# Shaping a minibinder to an ArsR family transcriptional regulator

The surface that the binder covered was largely helical and hydrophobic, lined with leucines and phenylalanines and bordered by charged side chains. It belonged to a bacterial ArsR family transcriptional regulator.

Target sequence: MNDQCCQIFHALGDKTRLKILELLKEKEICVTDICTHFDMTQPSISHHLDILKRAGLVSSEKRGREVYYTFKKDILVECCGKQFSVFDLALKPK

Starting binder, 64 residues in three helices: SPIYEAMARQFLLTALGLRIAGHKRAEKLVNKGKDMVEREKKEGTPESRAIVKAFSAAIREFEQ

A model of the two together, with the target as the first chain:
Amino acid sequence: MNDQCCQIFHALGDKTRLKILELLKEKEICVTDICTHFDMTQPSISHHLDILKRAGLVSSEKRGREVYYTFKKDILVECCGKQFSVFDLALKPK
Amino acid sequence: SPIYEAMARQFLLTALGLRIAGHKRAEKLVNKGKDMVEREKKEGTPESRAIVKAFSAAIREFEQ
Repeated sequence: MNDQCCQIFHALGDKTRLKILELLKEKEICVTDICTHFDMTQPSISHHLDILKRAGLVSSEKRGREVYYTFKKDILVECCGKQFSVFDLALKPK
Repeated sequence: SPIYEAMARQFLLTALGLRIAGHKRAEKLVNKGKDMVEREKKEGTPESRAIVKAFSAAIREFEQ
């Protein structure tokens, strides 16, 4: 598993970050709107978004007074797809 | 067992990542994992119990 994939799995290893990605799977969303789905402060949500961004799982763009986040699905599919092949082969019936 | 715990966590995150990204193979992996756990429950050895425990813990960690 390469360094990018290791960073991706570290970033996925949190329930809040998994939920953030689920919110982003259909459309880009600004940080303010993301925060409405959590009982957490905006600085706390921004911390999670930074972890996802450093892993390459999301990108951000400032639009006026808001920062919008986009899910980089292809990055996640590539990393998890490689790992899927490992598990698919390893779990064949005996 | 730290090895089984690491493997179970990685397996679950792989399945969840594929599901979140909308990849159709996510459910295949979930079903394979469920089938494997059920087989290990029938074995009843110390190793099989460690495997089942590791997967149960991983599921509890990420249950929504």

The binder's first helix lay across target F9, L12, G13, L18 and the stretch from C80 to F87, while its second ran along target F84, D88 and L91. All structures, and all verdicts on whether binding rose, fell or held, came from computation rather than measurement.

Each trial mutated the working design, meaning the best binder so far. Its mutations were carried forward only if they improved on that design.

## 1. Q10K/I20Y

In the binder's first helix, Q10 lay against target F9, Q83 and F87, and I20 against target L18, L21 and F71. The binder bearing Q10K/I20Y was predicted to engage the target less tightly than the working design.

K10 lost target F9, and Y20 exchanged target L21 and F71 for E22. Binder R9 also lost a hydrogen bond, although R39 gained one. The tyrosine may have fitted poorly in a hydrophobic recess that suited isoleucine.

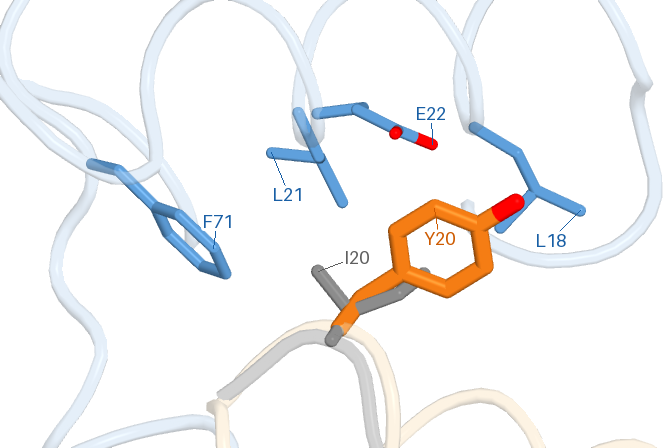
I20Y beside target L18, L21, E22 and F71, with the old side chain gray, the new one orange and target residues blue. In every panel, a dashed line is a polar contact in that particular model; the discussion ignores those that don't recur across predictions.

## 2. F11R/L18M

Binder F11 rested on target F87 and L91, and binder L18 on target C80 and F84. With F11R/L18M, the predicted complex was far looser.

No reliable binding position emerged. Placing a charged arginine against hydrophobic side chains was a plausible cause, though methionine's share remained unknown.

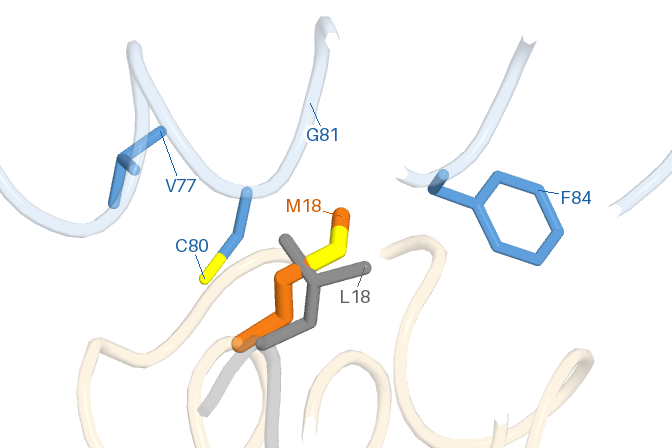
L18M with target V77, C80, G81 and F84.

## 3. A21S/E63M

Binder A21 grazed target F71, K73, L76 and V77, while E63, in the third helix, just reached target K15. Modeling suggested that A21S/E63M loosened binding greatly.

The binder could not be placed with confidence, and such faint original contacts did little to explain why. A serine hydroxyl may have been unwelcome in mostly nonpolar surroundings.

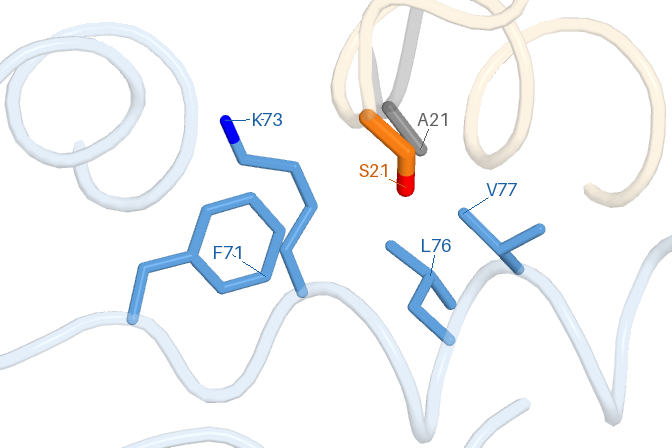
A21S with target F71, K73, L76 and V77.

## 4. G17I/L18Y

Binder G17 brushed target L76 and C80, and its neighbor L18 touched target C80 and F84. G17I/L18Y was expected to leave the binder holding the target much less tightly.

The model gave no dependable arrangement. Glycine lets helices approach closely, so isoleucine may have wedged them apart, and the tyrosine hydroxyl may have lacked a partner.

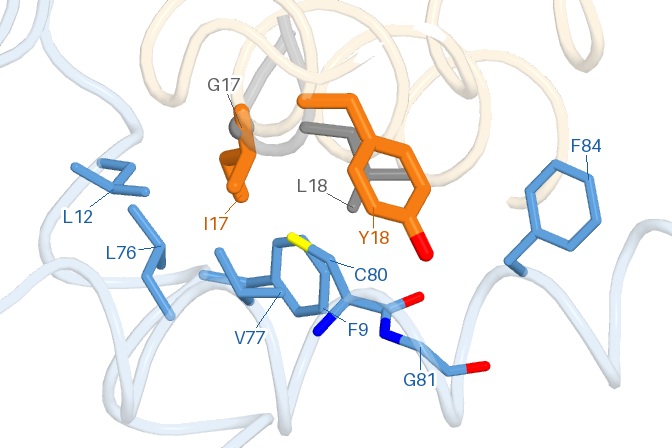
G17I/L18Y with target L76, C80, F84 and nearby residues.

## 5. L13F/E63R

Binder L13 sat against target F9, L12 and G13, and binder E63 lay at the edge of target K15. The L13F/E63R variant was predicted to engage the target less tightly than the working design.

The binder shifted: F13 left target F9 and reached target D14, K15 and L18, while R63 met target C6. Binder Q10 lost its packing against target F9 and F87. The ring may have displaced the helix, so that new contacts came at the expense of old ones.

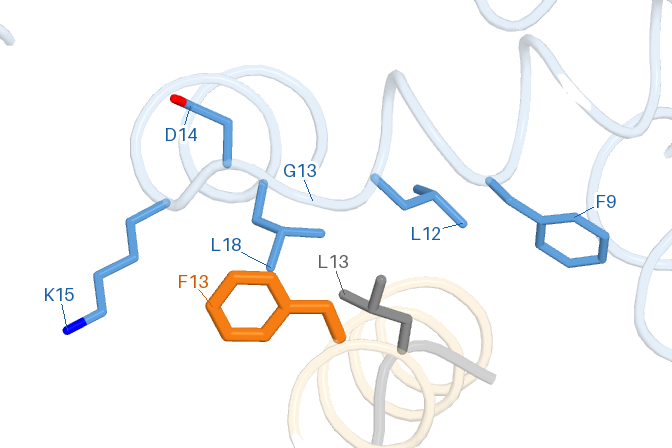
L13F with target F9, L12, G13, D14, K15 and L18.

## 6. G17N/G33V

Both binder glycines made only glancing contact, G17 with target L76 and C80, and G33 with target L91. The complex with G17N/G33V was computed to be far looser.

Its geometry was unresolved. As in trial 4, a side chain at position 17 may have found no room, although valine, a poor helix former, could also have unsettled the second helix.

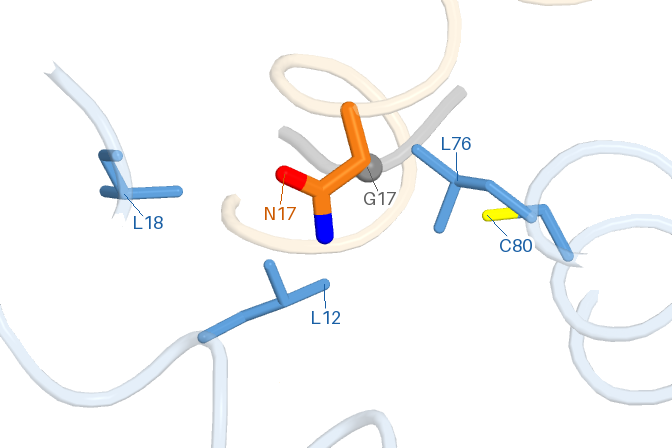
G17N with target L12, L18, L76 and C80.

## 7. R9F/E63P

Binder R9 hydrogen-bonded to the backbone of target G13, and binder E63 skimmed target K15. The model indicated that R9F/E63P weakened binding severely.

No trustworthy complex was obtained. Phenylalanine could not supply that hydrogen bond, and proline may have distorted the end of the third helix, but their effects could not be separated.

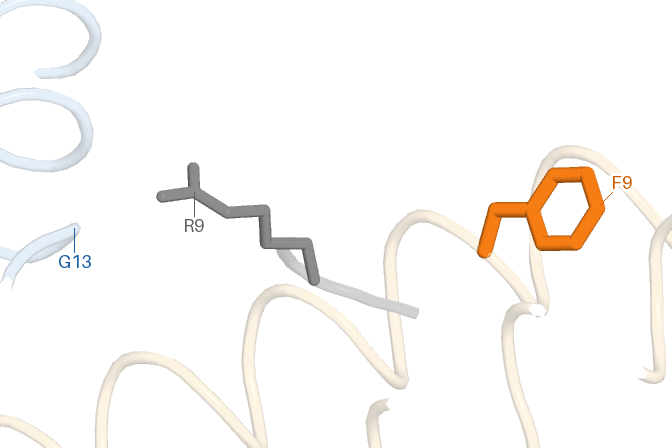
R9F near target G13, with the variant laid onto the earlier design's pose.

## 8. L13F/T14A

Binder L13 contacted target F9, L12 and G13, while binder T14 nestled among target C80, Q83, F84 and F87. L13F/T14A was predicted to leave the binder far more weakly bound.

The binder found no convincing position. Alanine may have left a gap at the center of the interface, compounding any strain from the ring at position 13.

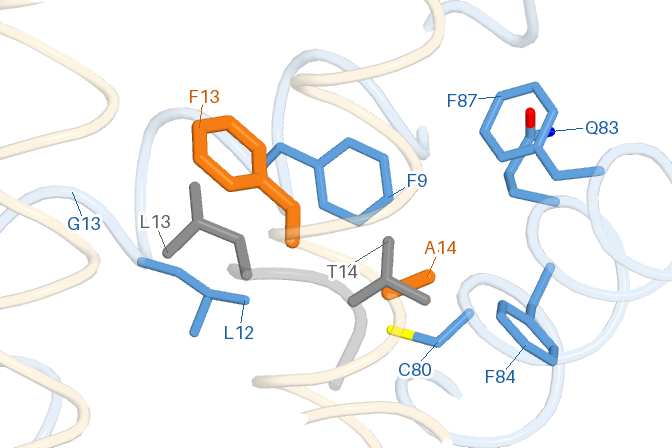
L13F/T14A with target F9, L12, G13, C80, Q83, F84 and F87.

## 9. F11Y/L13Y

Binder F11 covered target F87 and L91, and binder L13 covered target F9, L12 and G13. The binder bearing F11Y/L13Y engaged the target much less tightly in the prediction.

Y11 kept its partners, but Y13 lost target L12. Binder R9's hydrogen bond and K28's salt bridge to target D88 also disappeared, though binder R39 gained a hydrogen bond. Burying hydroxyls in nonpolar sites may have cost more than these modest contact changes implied.

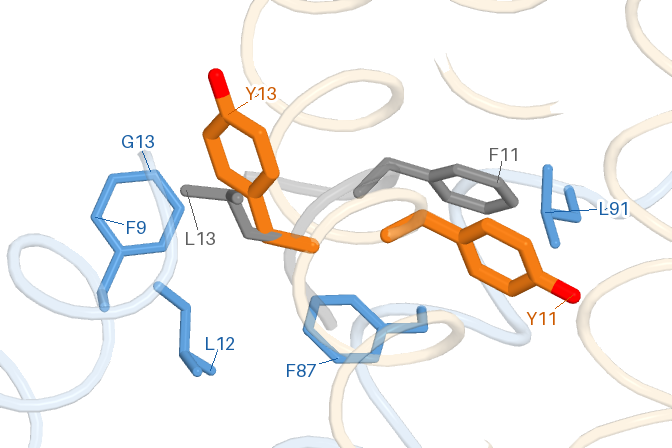
F11Y/L13Y with target F9, L12, G13, F87 and L91.

## 10. R9F/K28E

Binder R9 bonded to the backbone of target G13, and K28, in the second helix, formed a salt bridge with target D88. The modeled complex with R9F/K28E was far looser than with the working design.

The binder's placement was uncertain. Glutamate could have been repelled by target D88, but R9F had already appeared in a large predicted loss, so charge reversal could not take all the blame.

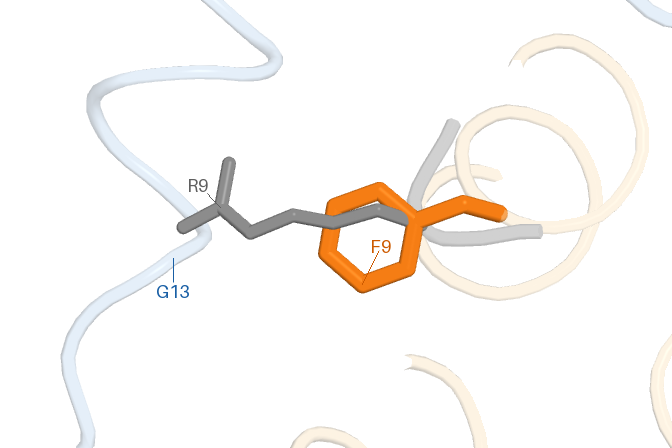
R9F near target G13.

## 11. T14W/I20Y

Binder T14 was enclosed by target C80, Q83, F84 and F87, and binder I20 by target L18, L21 and F71. Modeling suggested that T14W/I20Y sharply loosened binding.

No well-defined complex resulted. Tryptophan was probably too large for the threonine's site. Together with trial 8, this hinted that position 14 needed a modest side chain, although both trials included another suspect mutation.

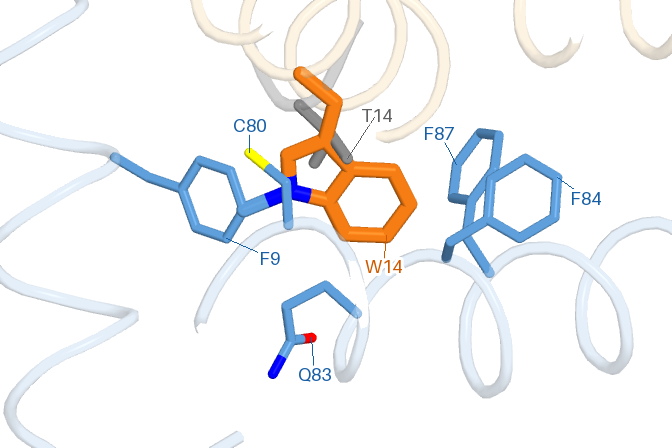
T14W with target F9, C80, Q83, F84 and F87.

## 12. K28Q/K32L

Binder K28 and K32 both formed salt bridges with target D88, and K32 also leaned against it. K28Q/K32L was expected to leave the binder holding the target much more tightly.

The salt bridges were gone, but Q28 now touched target F84, and L32 lay against target D88, L91 and K92. Binder L29 reached target F87, while binder R39 met target P93 and hydrogen-bonded to the backbone of target L91. Binder T14 and F62 lost some contacts.

Exposed salt bridges often contribute little because water competes for the charges, so covering nonpolar surface was plausibly the better bargain. Neither mutation was tested alone, and both entered the working design.

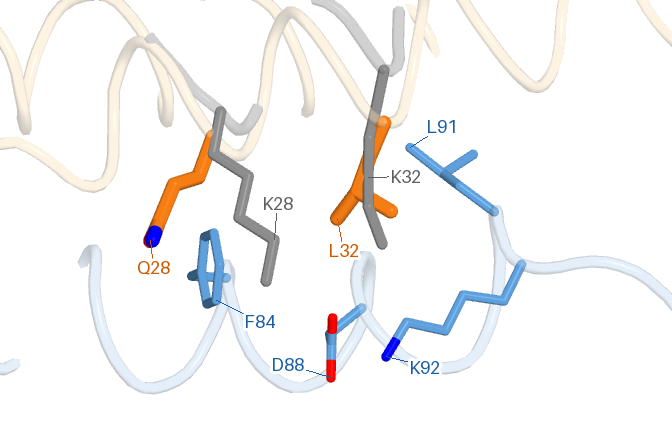
K28Q/K32L with target F84, D88, L91 and K92.

## 13. Q28I/R39W

Binder Q28 touched target F84, while binder R39 rested on target P93 and bonded to the backbone of target L91. The Q28I/R39W variant was predicted to engage the target far less tightly than the new working design.

It could not be positioned reliably. Tryptophan probably could not reproduce arginine's long polar reach, and branched isoleucine may have fitted badly. Added hydrophobicity alone was apparently not enough.

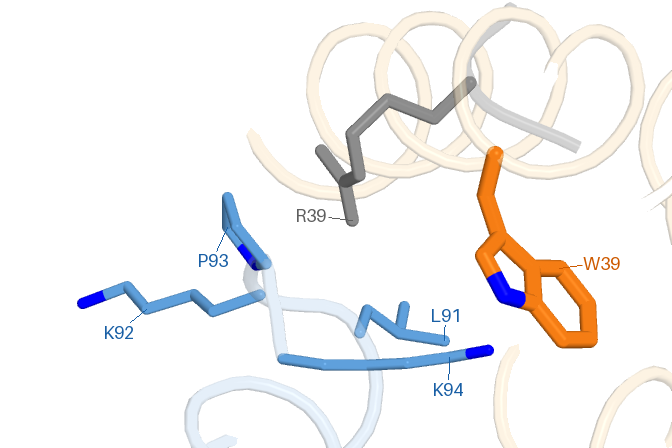
R39W near target L91, K92, P93 and K94, with the variant laid onto the earlier design's pose.

## 14. M7A/L18F

Binder M7 only brushed target F87, whereas binder L18 sat against target C80 and F84. The complex with M7A/L18F was predicted to be tighter than with the working design.

A7 remained marginal, but F18 added target G81 to leucine's partners, and binder L32 traded target D88 for F84. A flat, nonpolar ring may have suited the surface left open by the target's glycine, though M7A could also have contributed. Binder R9's hydrogen bond vanished, suggesting that it was dispensable here. Both mutations were carried forward.

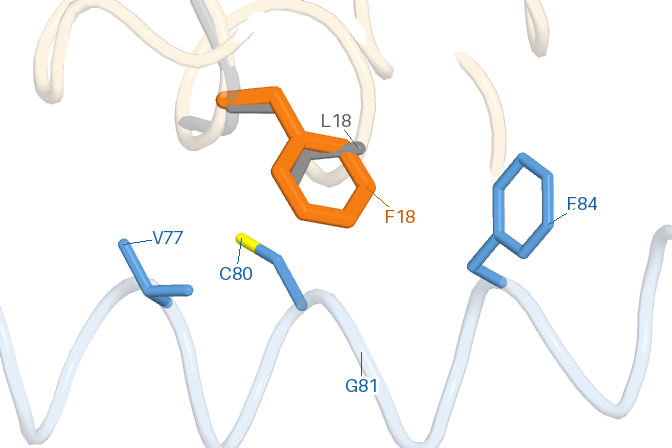
L18F with target V77, C80, G81 and F84.

## 15. R9Q/L29G

Binder R9 now only grazed target G13, while binder L29 lay across target F84 and F87. The model indicated that R9Q/L29G loosened binding greatly.

Q9 made no persistent contact, and G29 scarcely reached target F84. Binder F55 also lost target L91. Glycine probably both removed hydrophobic cover and weakened the second helix.

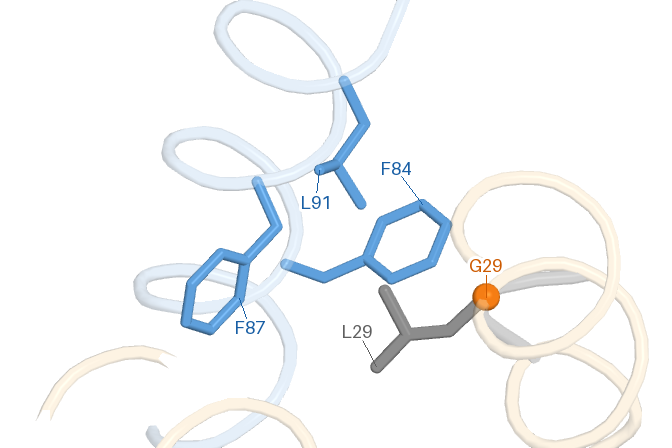
L29G with target F84, F87 and L91.

## 16. F11W/F18V

Binder F11 contacted target F87 and L91, and binder F18 spanned target C80, G81 and F84. F11W/F18V was expected to leave the binder much more loosely attached.

W11 retained only target F87, and V18 only target C80. Valine was probably too short to reach target F84, while the larger tryptophan apparently fitted less well than phenylalanine.

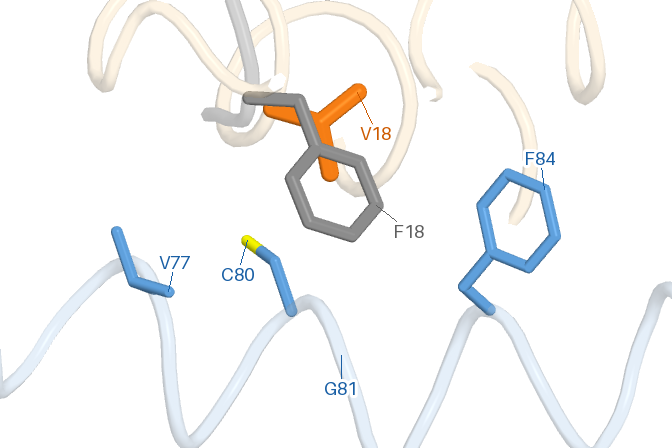
F18V with target V77, C80, G81 and F84.

## 17. L29W/G33L

Binder L29 rested on target F84 and F87, and binder G33 just met target L91. The binder bearing L29W/G33L was predicted to engage the target far less tightly.

W29 kept leucine's partners and L33 pressed against target L91, but binder Q28 and L32 both lost target F84. The added bulk may have pushed neighboring side chains away from the surface.

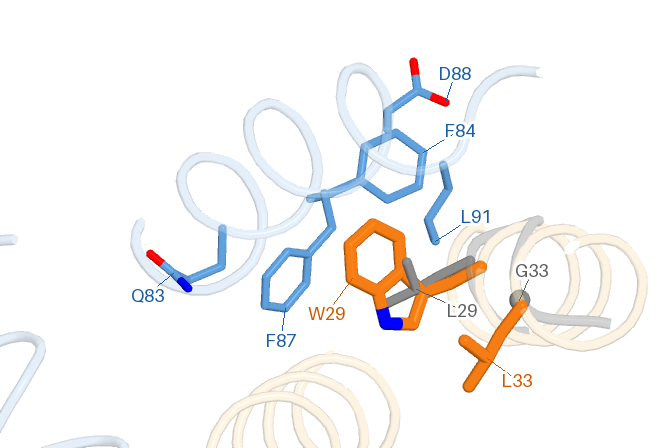
L29W/G33L with target Q83, F84, F87, D88 and L91.

## 18. A7M/L13N

Binder A7 skimmed target F87, and binder L13 lay against target F9 and L12. The computed complex with A7M/L13N was far looser than with the working design.

The restored M7 remained peripheral, N13 lost target L12, and binder Q10 lost target F9 and Q83. Polar asparagine, like the rings tried earlier, probably matched this site less well than leucine.

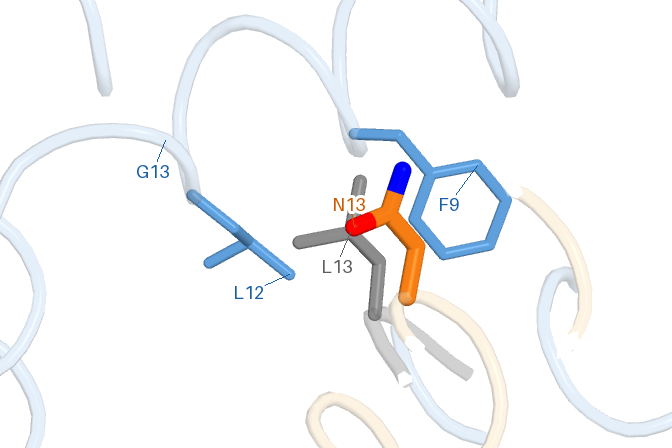
L13N with target F9, L12 and G13.

## What the predictions favored

The best design came from trial 14 and carried M7A/L18F/K28Q/K32L. It had a confidently modeled interface and was predicted to bind far more tightly than the starting binder.

Final sequence: SPIYEAAARQFLLTALGFRIAGHKRAEQLVNLGKDMVEREKKEGTPESRAIVKAFSAAIREFEQ

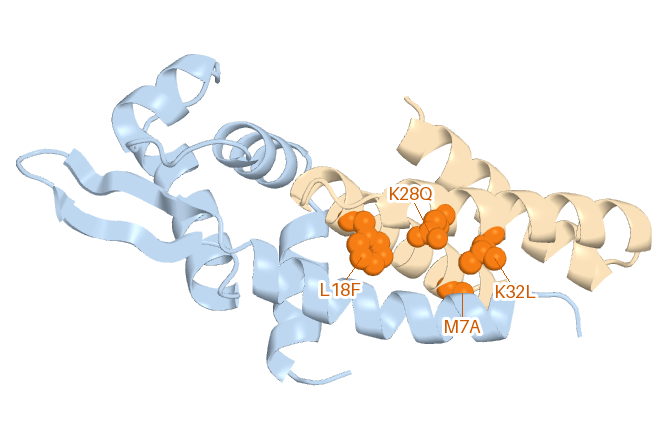
The final complex, with the target pale blue, the binder pale orange and side chains that differ from the start as orange spheres.

Because mutations came in pairs, preferences at single positions remained inferences. The predictions favored close-fitting nonpolar cover over target F84, F87 and L91, supplied by binder phenylalanines at 11 and 18 and leucines at 29 and 32. Binder L13 suited target F9 and L12, I20 suited target L18, L21 and F71, and compact T14 sat against target C80 and Q83. Around this core, they favored neutral glutamines at binder positions 10 and 28 and an arginine at 39 reaching the target's backbone, with no need for salt bridges to target D88.

They disfavored replacing binder G17 or G33, adding hydroxyls or charge at nonpolar sites, shrinking the central side chains, and forcing large rings into binder positions 13, 14, 20 or 29.